Shaping an antibody against a putative Se/S carrier protein

The target is a putative Se/S carrier protein-like domain-containing protein from Bacteroidota: MEQFNTIVLFGQLADLMEAETICLEKGYRYQIEPVPTWLTAGCGMCLALQNVECPGLEVELRKHAMQYRIESRR

The starting binder is an antibody Fv, with a heavy chain (HC) and a light chain (LC): VH: QVQLKQSGPGLVQPSQSLSITCTVSGFSLSKYGIHWVRQSPGKGLEWLGVIFLSGIPYYNTPFTSRLSINKDNSKSQVFFKMNSLQSNDTAIYYCARMATLSSGGYDYWGQGTLVTVSA VL: DILLTQSPVILSVSPGERVSFSCRASQSVSNNLHWYQQRTNGSPRLLIKYASNLESGIPSRFSGSGSGTDFTLSINSVESEDIADYYCQQNMNDPPTFGAGTKLELK

A model of the two together, with the target as the first chain:
């Protein structure tokens, strides 16, 4: 069973949608999920992806000066 | 030529459901999210929700219990359904595209669907 | 929700005049503020993105400025085709929100 253990949180819906676009362009597998109940973020949805792809996503997010936070799935 | 064309009924009885189909051309629903916005005399322009590239919807909080947005990428169609309509839901309903790579507002809009909820 | 307050409610002008539209946000939206034109019976039309960036196909007489909480849309010489309602909109925080609009009328 494949799990998306990296949770990426955003303050803005627009930034989450940009991150989704990056994942599609890079071929990263991902899911859009509600922010877990024990976390808070400015956007009520978050991006879940595999741990191995997170560093590549972070490079792209930093190029766009996007604000984000990385969490692990419990 | 980017286009968003809307269809659906204009007159709805109270407590009934509204269904609108937004058919897009000139771009792929796998690359662009579709947002829904309505315009009413009482509340002006009001964001209702979005469907993500993955097909997951996200709704404005007041509408979460009665709004359903789905899509079929192969048909280039987005389906908007809202239940339990009342007179204050009378509005023009729009689908609109946001450019995901630039996030620069809604660059293309459907023609709008006037929905009148009879008394 | 971020409230966008537009002023004035109505602007009455003659062709050739310069006009400005104000939009004030209840909290900072940085530059994530966009302007739309809506003519009678038309859909909104994106004019300005990110406070100051003119959308392709929009005449150069339109301009935008501001950041944070105070934003201005300007038309440096109004033409009769510019008679419309004008709206500001923010994408900084969920949900996206719109101002109530300013109506541009012909004297």

The site centers on a helical stretch of the target from L13 to E25, flanked by strand residues I32 and M45 and nearby loops. Binder residues always carry HC or LC and are numbered sequentially along each chain; the rest are the target's. Every structure and change in binding here is computed, not measured. Each trial alters the running best, initially the starting design.

The first trial pairs HC F52H with HC Y58V. HC F52, in CDR-H2, nestles among L13, L16, M17, E20, I32 and M45, while HC Y58 touches L13, G44 and M45 and hydrogen-bonds to the G44 backbone. Is predicted binding better, worse or the same? Far worse, with no reliable pose. Both swaps remove greasy surface from a largely hydrophobic patch, though either could be responsible.

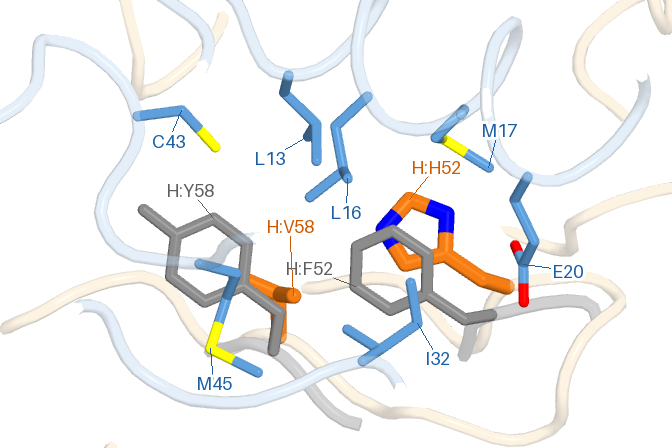
HC F52H and HC Y58V near L13, M17, I32 and M45, with old side chains gray, new ones orange and target residues blue. Here and below, any dashes link polar atoms that lie close in one sampled model; the text goes by what most predictions agree on, which may be fewer bonds.

Next come HC L53M and HC Y58K. HC L53 rests against E20 and L24, its backbone hydrogen-bonding to E20, and HC Y58 covers L13 and M45. Would you expect the pair to help? No, it should hinder engagement badly, and no dependable complex emerges. Lysine may be poorly suited to that greasy surface, but its effect cannot be separated from the methionine's.

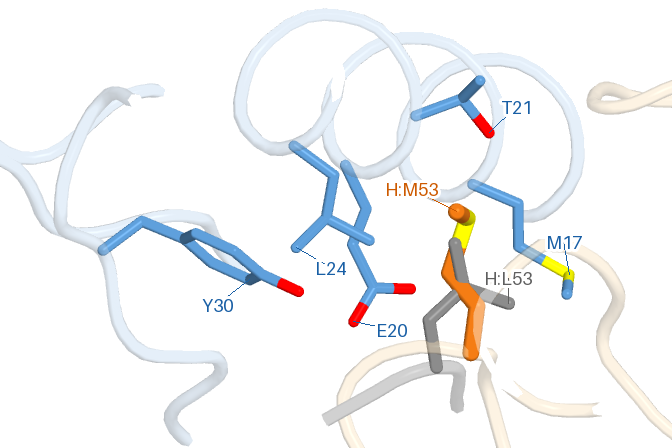
HC L53M with E20, T21 and L24.

HC F52M alone replaces the ring lying between L13, M17 and I32. Is it predicted to enhance affinity, reduce it or leave it alone? It reduces it sharply, leaving the pose uncertain. Methionine is hydrophobic too, so shape and rigidity probably matter here.

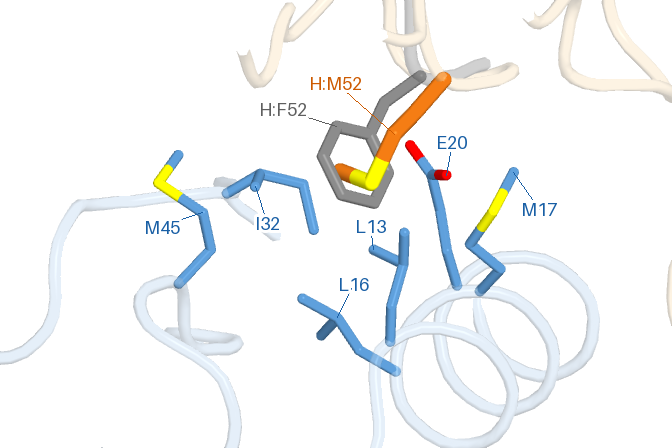
HC F52M with L13, L16, M17 and I32.

HC F52I and HC Y58F change the two rings that share L13 and M45. Any predicted binding penalty? Yes, a clear one. HC I52 keeps M17, E20 and I32 but loses L13, L16 and M45. HC F58 touches L13, L16 and M45 without the bond to G44. Contacts shift elsewhere too, and either swap may contribute.

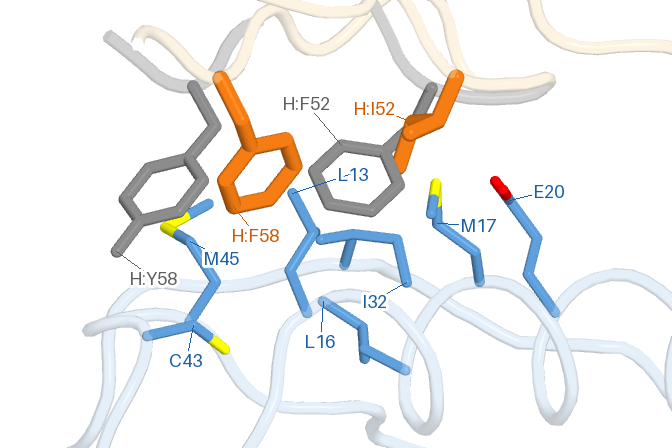
HC F52I and HC Y58F with L13, L16, M17 and M45.

HC P57R replaces a CDR-H2 proline that only grazes M45. Does the variant model better, worse or the same? Far worse, without a trustworthy pose. The contacts do not explain this; perhaps proline holds the loop in shape.

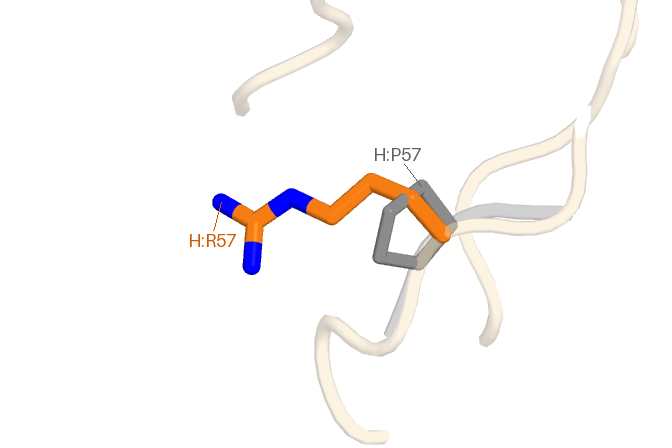
Close-up of HC P57R, with no target residue near enough to draw.

HC H35S comes with HC T100D. The histidine, in CDR-H1, brushes L13 and M17, and the threonine, in CDR-H3, brushes E18 and T21. Should these help engagement? No, the prediction is much poorer, with no settled pose. Aspartate may repel E18, or serine may leave a cavity.

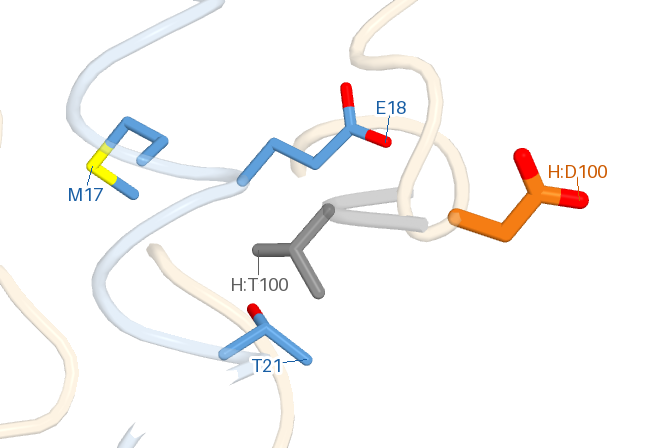
HC T100D with M17, E18 and T21.

HC I56T is paired with HC T100V. The CDR-H2 isoleucine leans on I32, and the threonine lies at the edge of E18 and T21. How would you categorise the predicted effect? Affinity-enhancing, and both swaps enter the running best. HC T56 retains I32 and HC V100 settles against T21, although HC V50 loses M17. Valine's extra hydrophobic surface may help, but neither swap is tested alone.

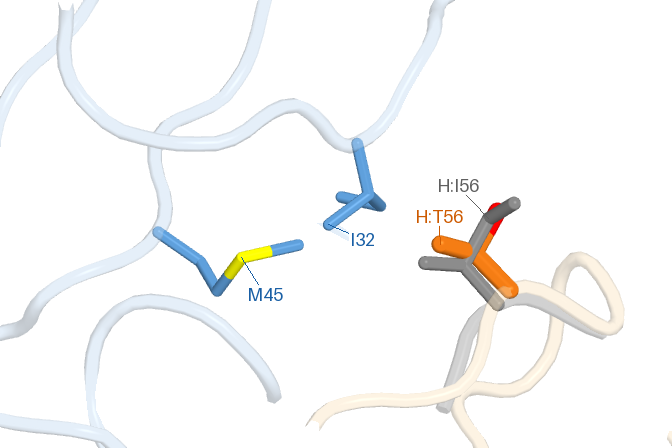
HC I56T with I32 and M45.

LC N93K changes a CDR-L3 residue that scarcely reaches G42. Any penalty in modelled binding? Essentially none, and no bonus either, so it is not kept. Lysine hardly reaches G42 either, seemingly finding no partner, while HC V50 regains M17.

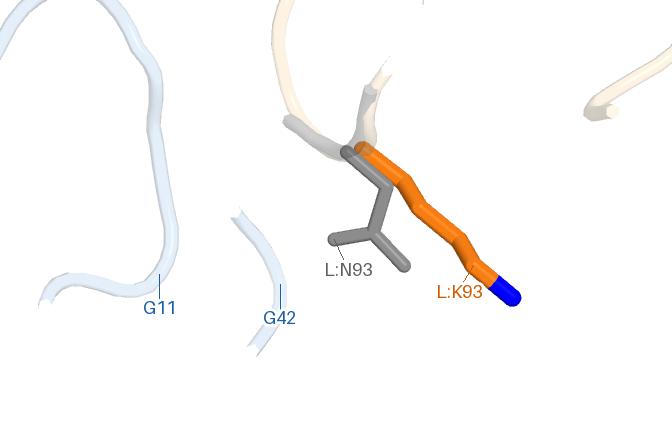
LC N93K with G11 and G42.

HC Y58N replaces the ring resting on L13 and M45. Is predicted binding better, worse or unchanged? Much worse, and the binder cannot be placed reliably. A short polar side chain probably cannot cover these hydrophobic residues.

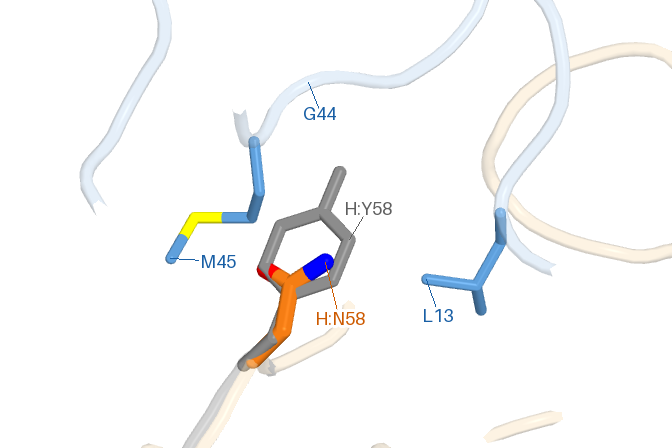
HC Y58N with L13, G44 and M45.

HC F52M returns, now with LC N93S, altering the ring in the hydrophobic patch and the light touch on G42. Would you expect them to help? No, they should hinder engagement severely, with no convincing pose. HC F52M did this alone earlier, so it probably accounts for the result.

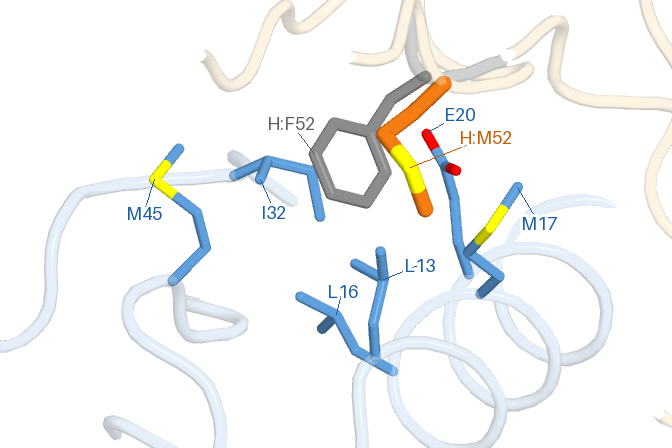
HC F52M with L13, M17, I32 and M45.

HC Y58F removes just the hydroxyl from the ring on L13 and M45. Which way, if any, does predicted affinity move? It clearly falls. Phenylalanine keeps both contacts and HC V50 regains M17, so packing does not explain the loss. The hydroxyl may matter, since tyrosine bonds to the G44 backbone in some models.

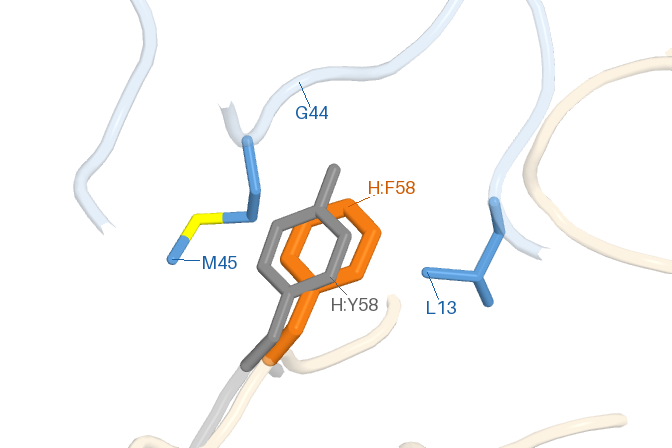
HC Y58F with L13, G44 and M45.

HC G104K adds a side chain at a CDR-H3 position with no steady target contact. Any predicted penalty? None; it is a bonus, and joins the running best. The lysine lies along A14 and E18 and forms salt bridges with D15 and E18, likely exploiting the helix's negative charge. HC V50 also gains L13 and M17, and HC L101 gains T21.

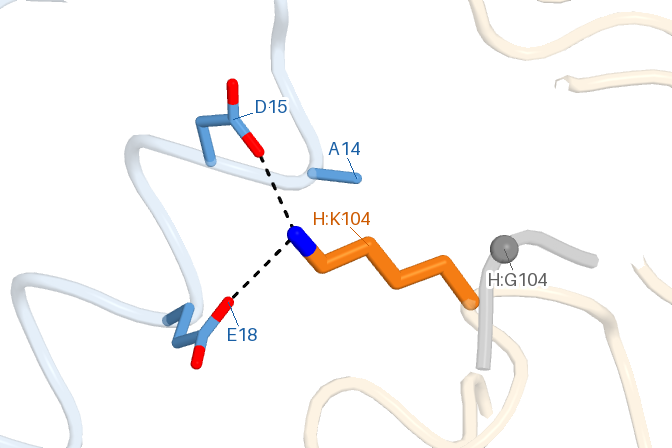
HC G104K with A14, D15 and E18.

HC L53D replaces the leucine against E20 and L24. Is modelled binding better, worse or the same? Far worse, with no credible pose. Aspartate probably repels E20 and offers L24 little to pack against.

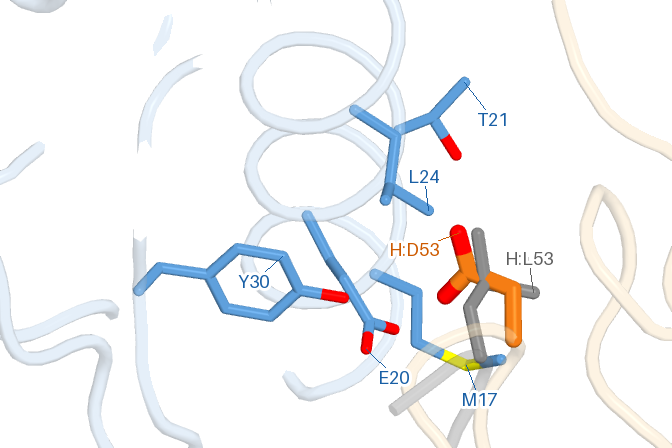
HC L53D with E20, T21 and L24.

LC D94Y changes a CDR-L3 residue that touches L13 and C43 and hydrogen-bonds to the L13 backbone. Should it help engagement? No, it is predicted to hinder it. Tyrosine keeps only C43, HC V50 loses L13, and HC Y58 shifts its backbone bond from G44 to C43. The bulky ring seems to unsettle this corner.

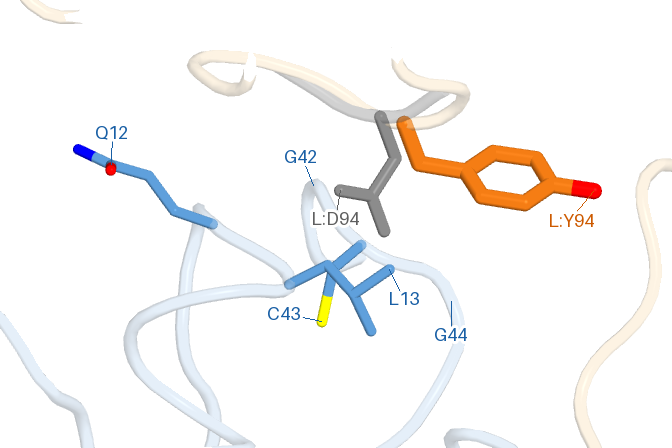
LC D94Y with L13, C43 and G44.

HC F52H, now alone, changes the ring surrounded by L13, L16, M17 and M45. How would you class its predicted effect on affinity? Strongly reducing, with the pose unresolved. Histidine is aromatic, but probably too small and polar for this patch.

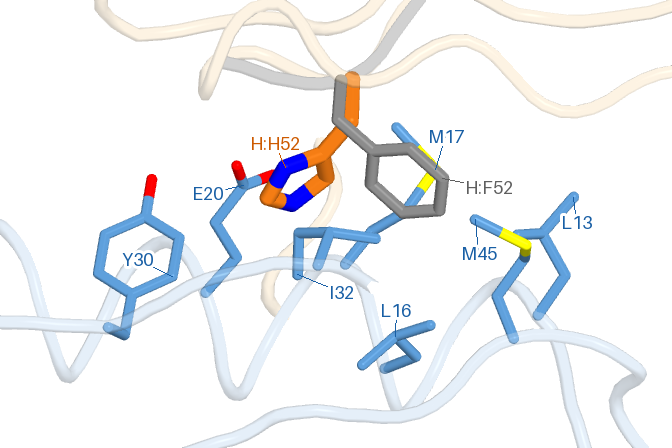
HC F52H with L13, L16, M17 and M45.

HC V50W enlarges a CDR-H2 residue touching L13 and M17. Any cost to predicted binding? Yes, a heavy one, and no reliable pose remains. There is probably no room for tryptophan.

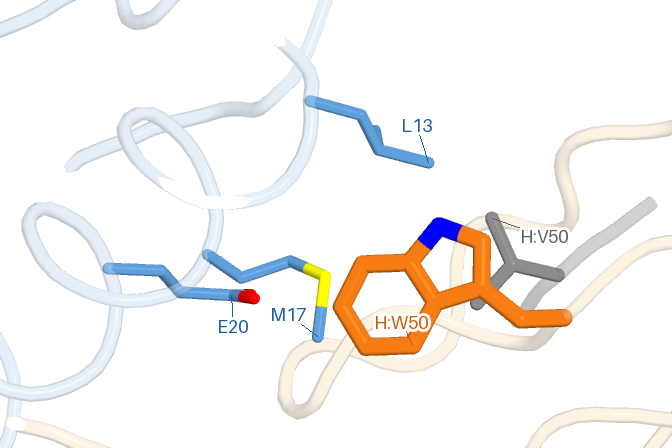
HC V50W with L13, M17 and E20.

HC L101R replaces a CDR-H3 leucine lying on E18 and T21. Is the prediction better, worse or the same? Better, and the running best takes it on. Arginine keeps both contacts, adding salt bridges to E18 and E25 and a hydrogen bond to H64, while HC V100 gains E18. Its long stem apparently stands in for leucine as its charged tip reaches the acids.

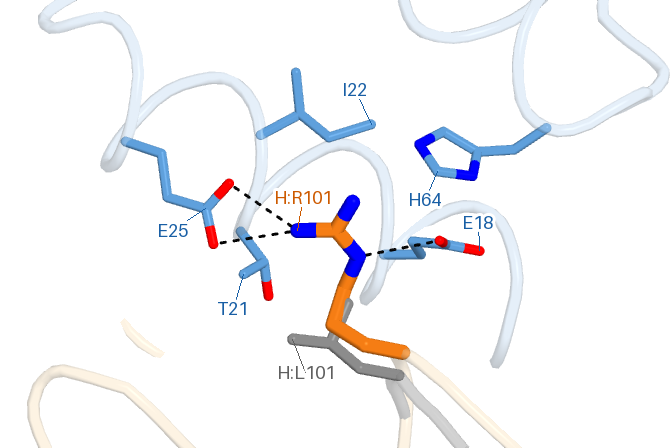
HC L101R with E18, T21, E25 and H64.

HC L53I moves the branch point of a side chain now touching E20, T21 and L24. Would you expect it to help? Yes, it should, and it is kept. Isoleucine holds L24 and E20, including the backbone bond, but loses T21. The contacts do not explain the gain; branching nearer the backbone may steady the loop.

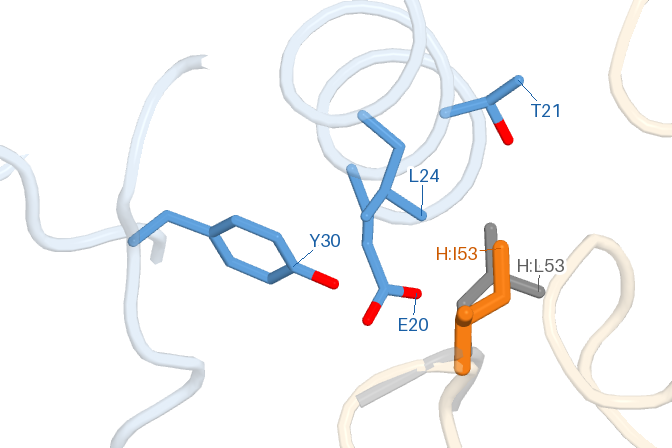
HC L53I with E20, T21 and L24.

The best design overall carries HC L53I, HC I56T, HC T100V, HC L101R and HC G104K, and is predicted to bind far better than the start: VH: QVQLKQSGPGLVQPSQSLSITCTVSGFSLSKYGIHWVRQSPGKGLEWLGVIFISGTPYYNTPFTSRLSINKDNSKSQVFFKMNSLQSNDTAIYYCARMAVRSSKGYDYWGQGTLVTVSA VL: DILLTQSPVILSVSPGERVSFSCRASQSVSNNLHWYQQRTNGSPRLLIKYASNLESGIPSRFSGSGSGTDFTLSINSVESEDIADYYCQQNMNDPPTFGAGTKLELK

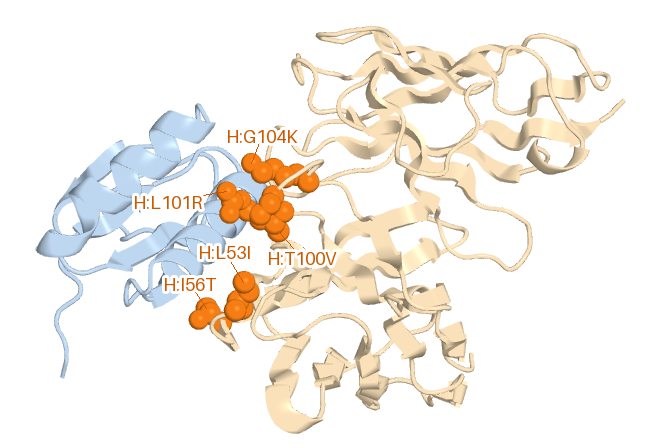
The whole final complex, with the target pale blue, the binder pale orange and the changed side chains as orange spheres.

The predictions favor a snug hydrophobic core over L13, L16, M17, I32 and M45: phenylalanine at HC 52, tyrosine at HC 58 and the compact valine at HC 50. Beside it, they favor a branched hydrophobic residue at HC 53, preferably isoleucine, proline at HC 57, and aspartate at LC 94 to meet the L13 backbone. HC T56 and HC V100 are supported only as a pair. Along the acidic helix, they favor long positive side chains, with HC K104 reaching D15 and E18 and HC R101 reaching E18 and E25. They argue against replacing either core ring, adding bulk at HC 50 or LC 94, and placing negative charge beside E20.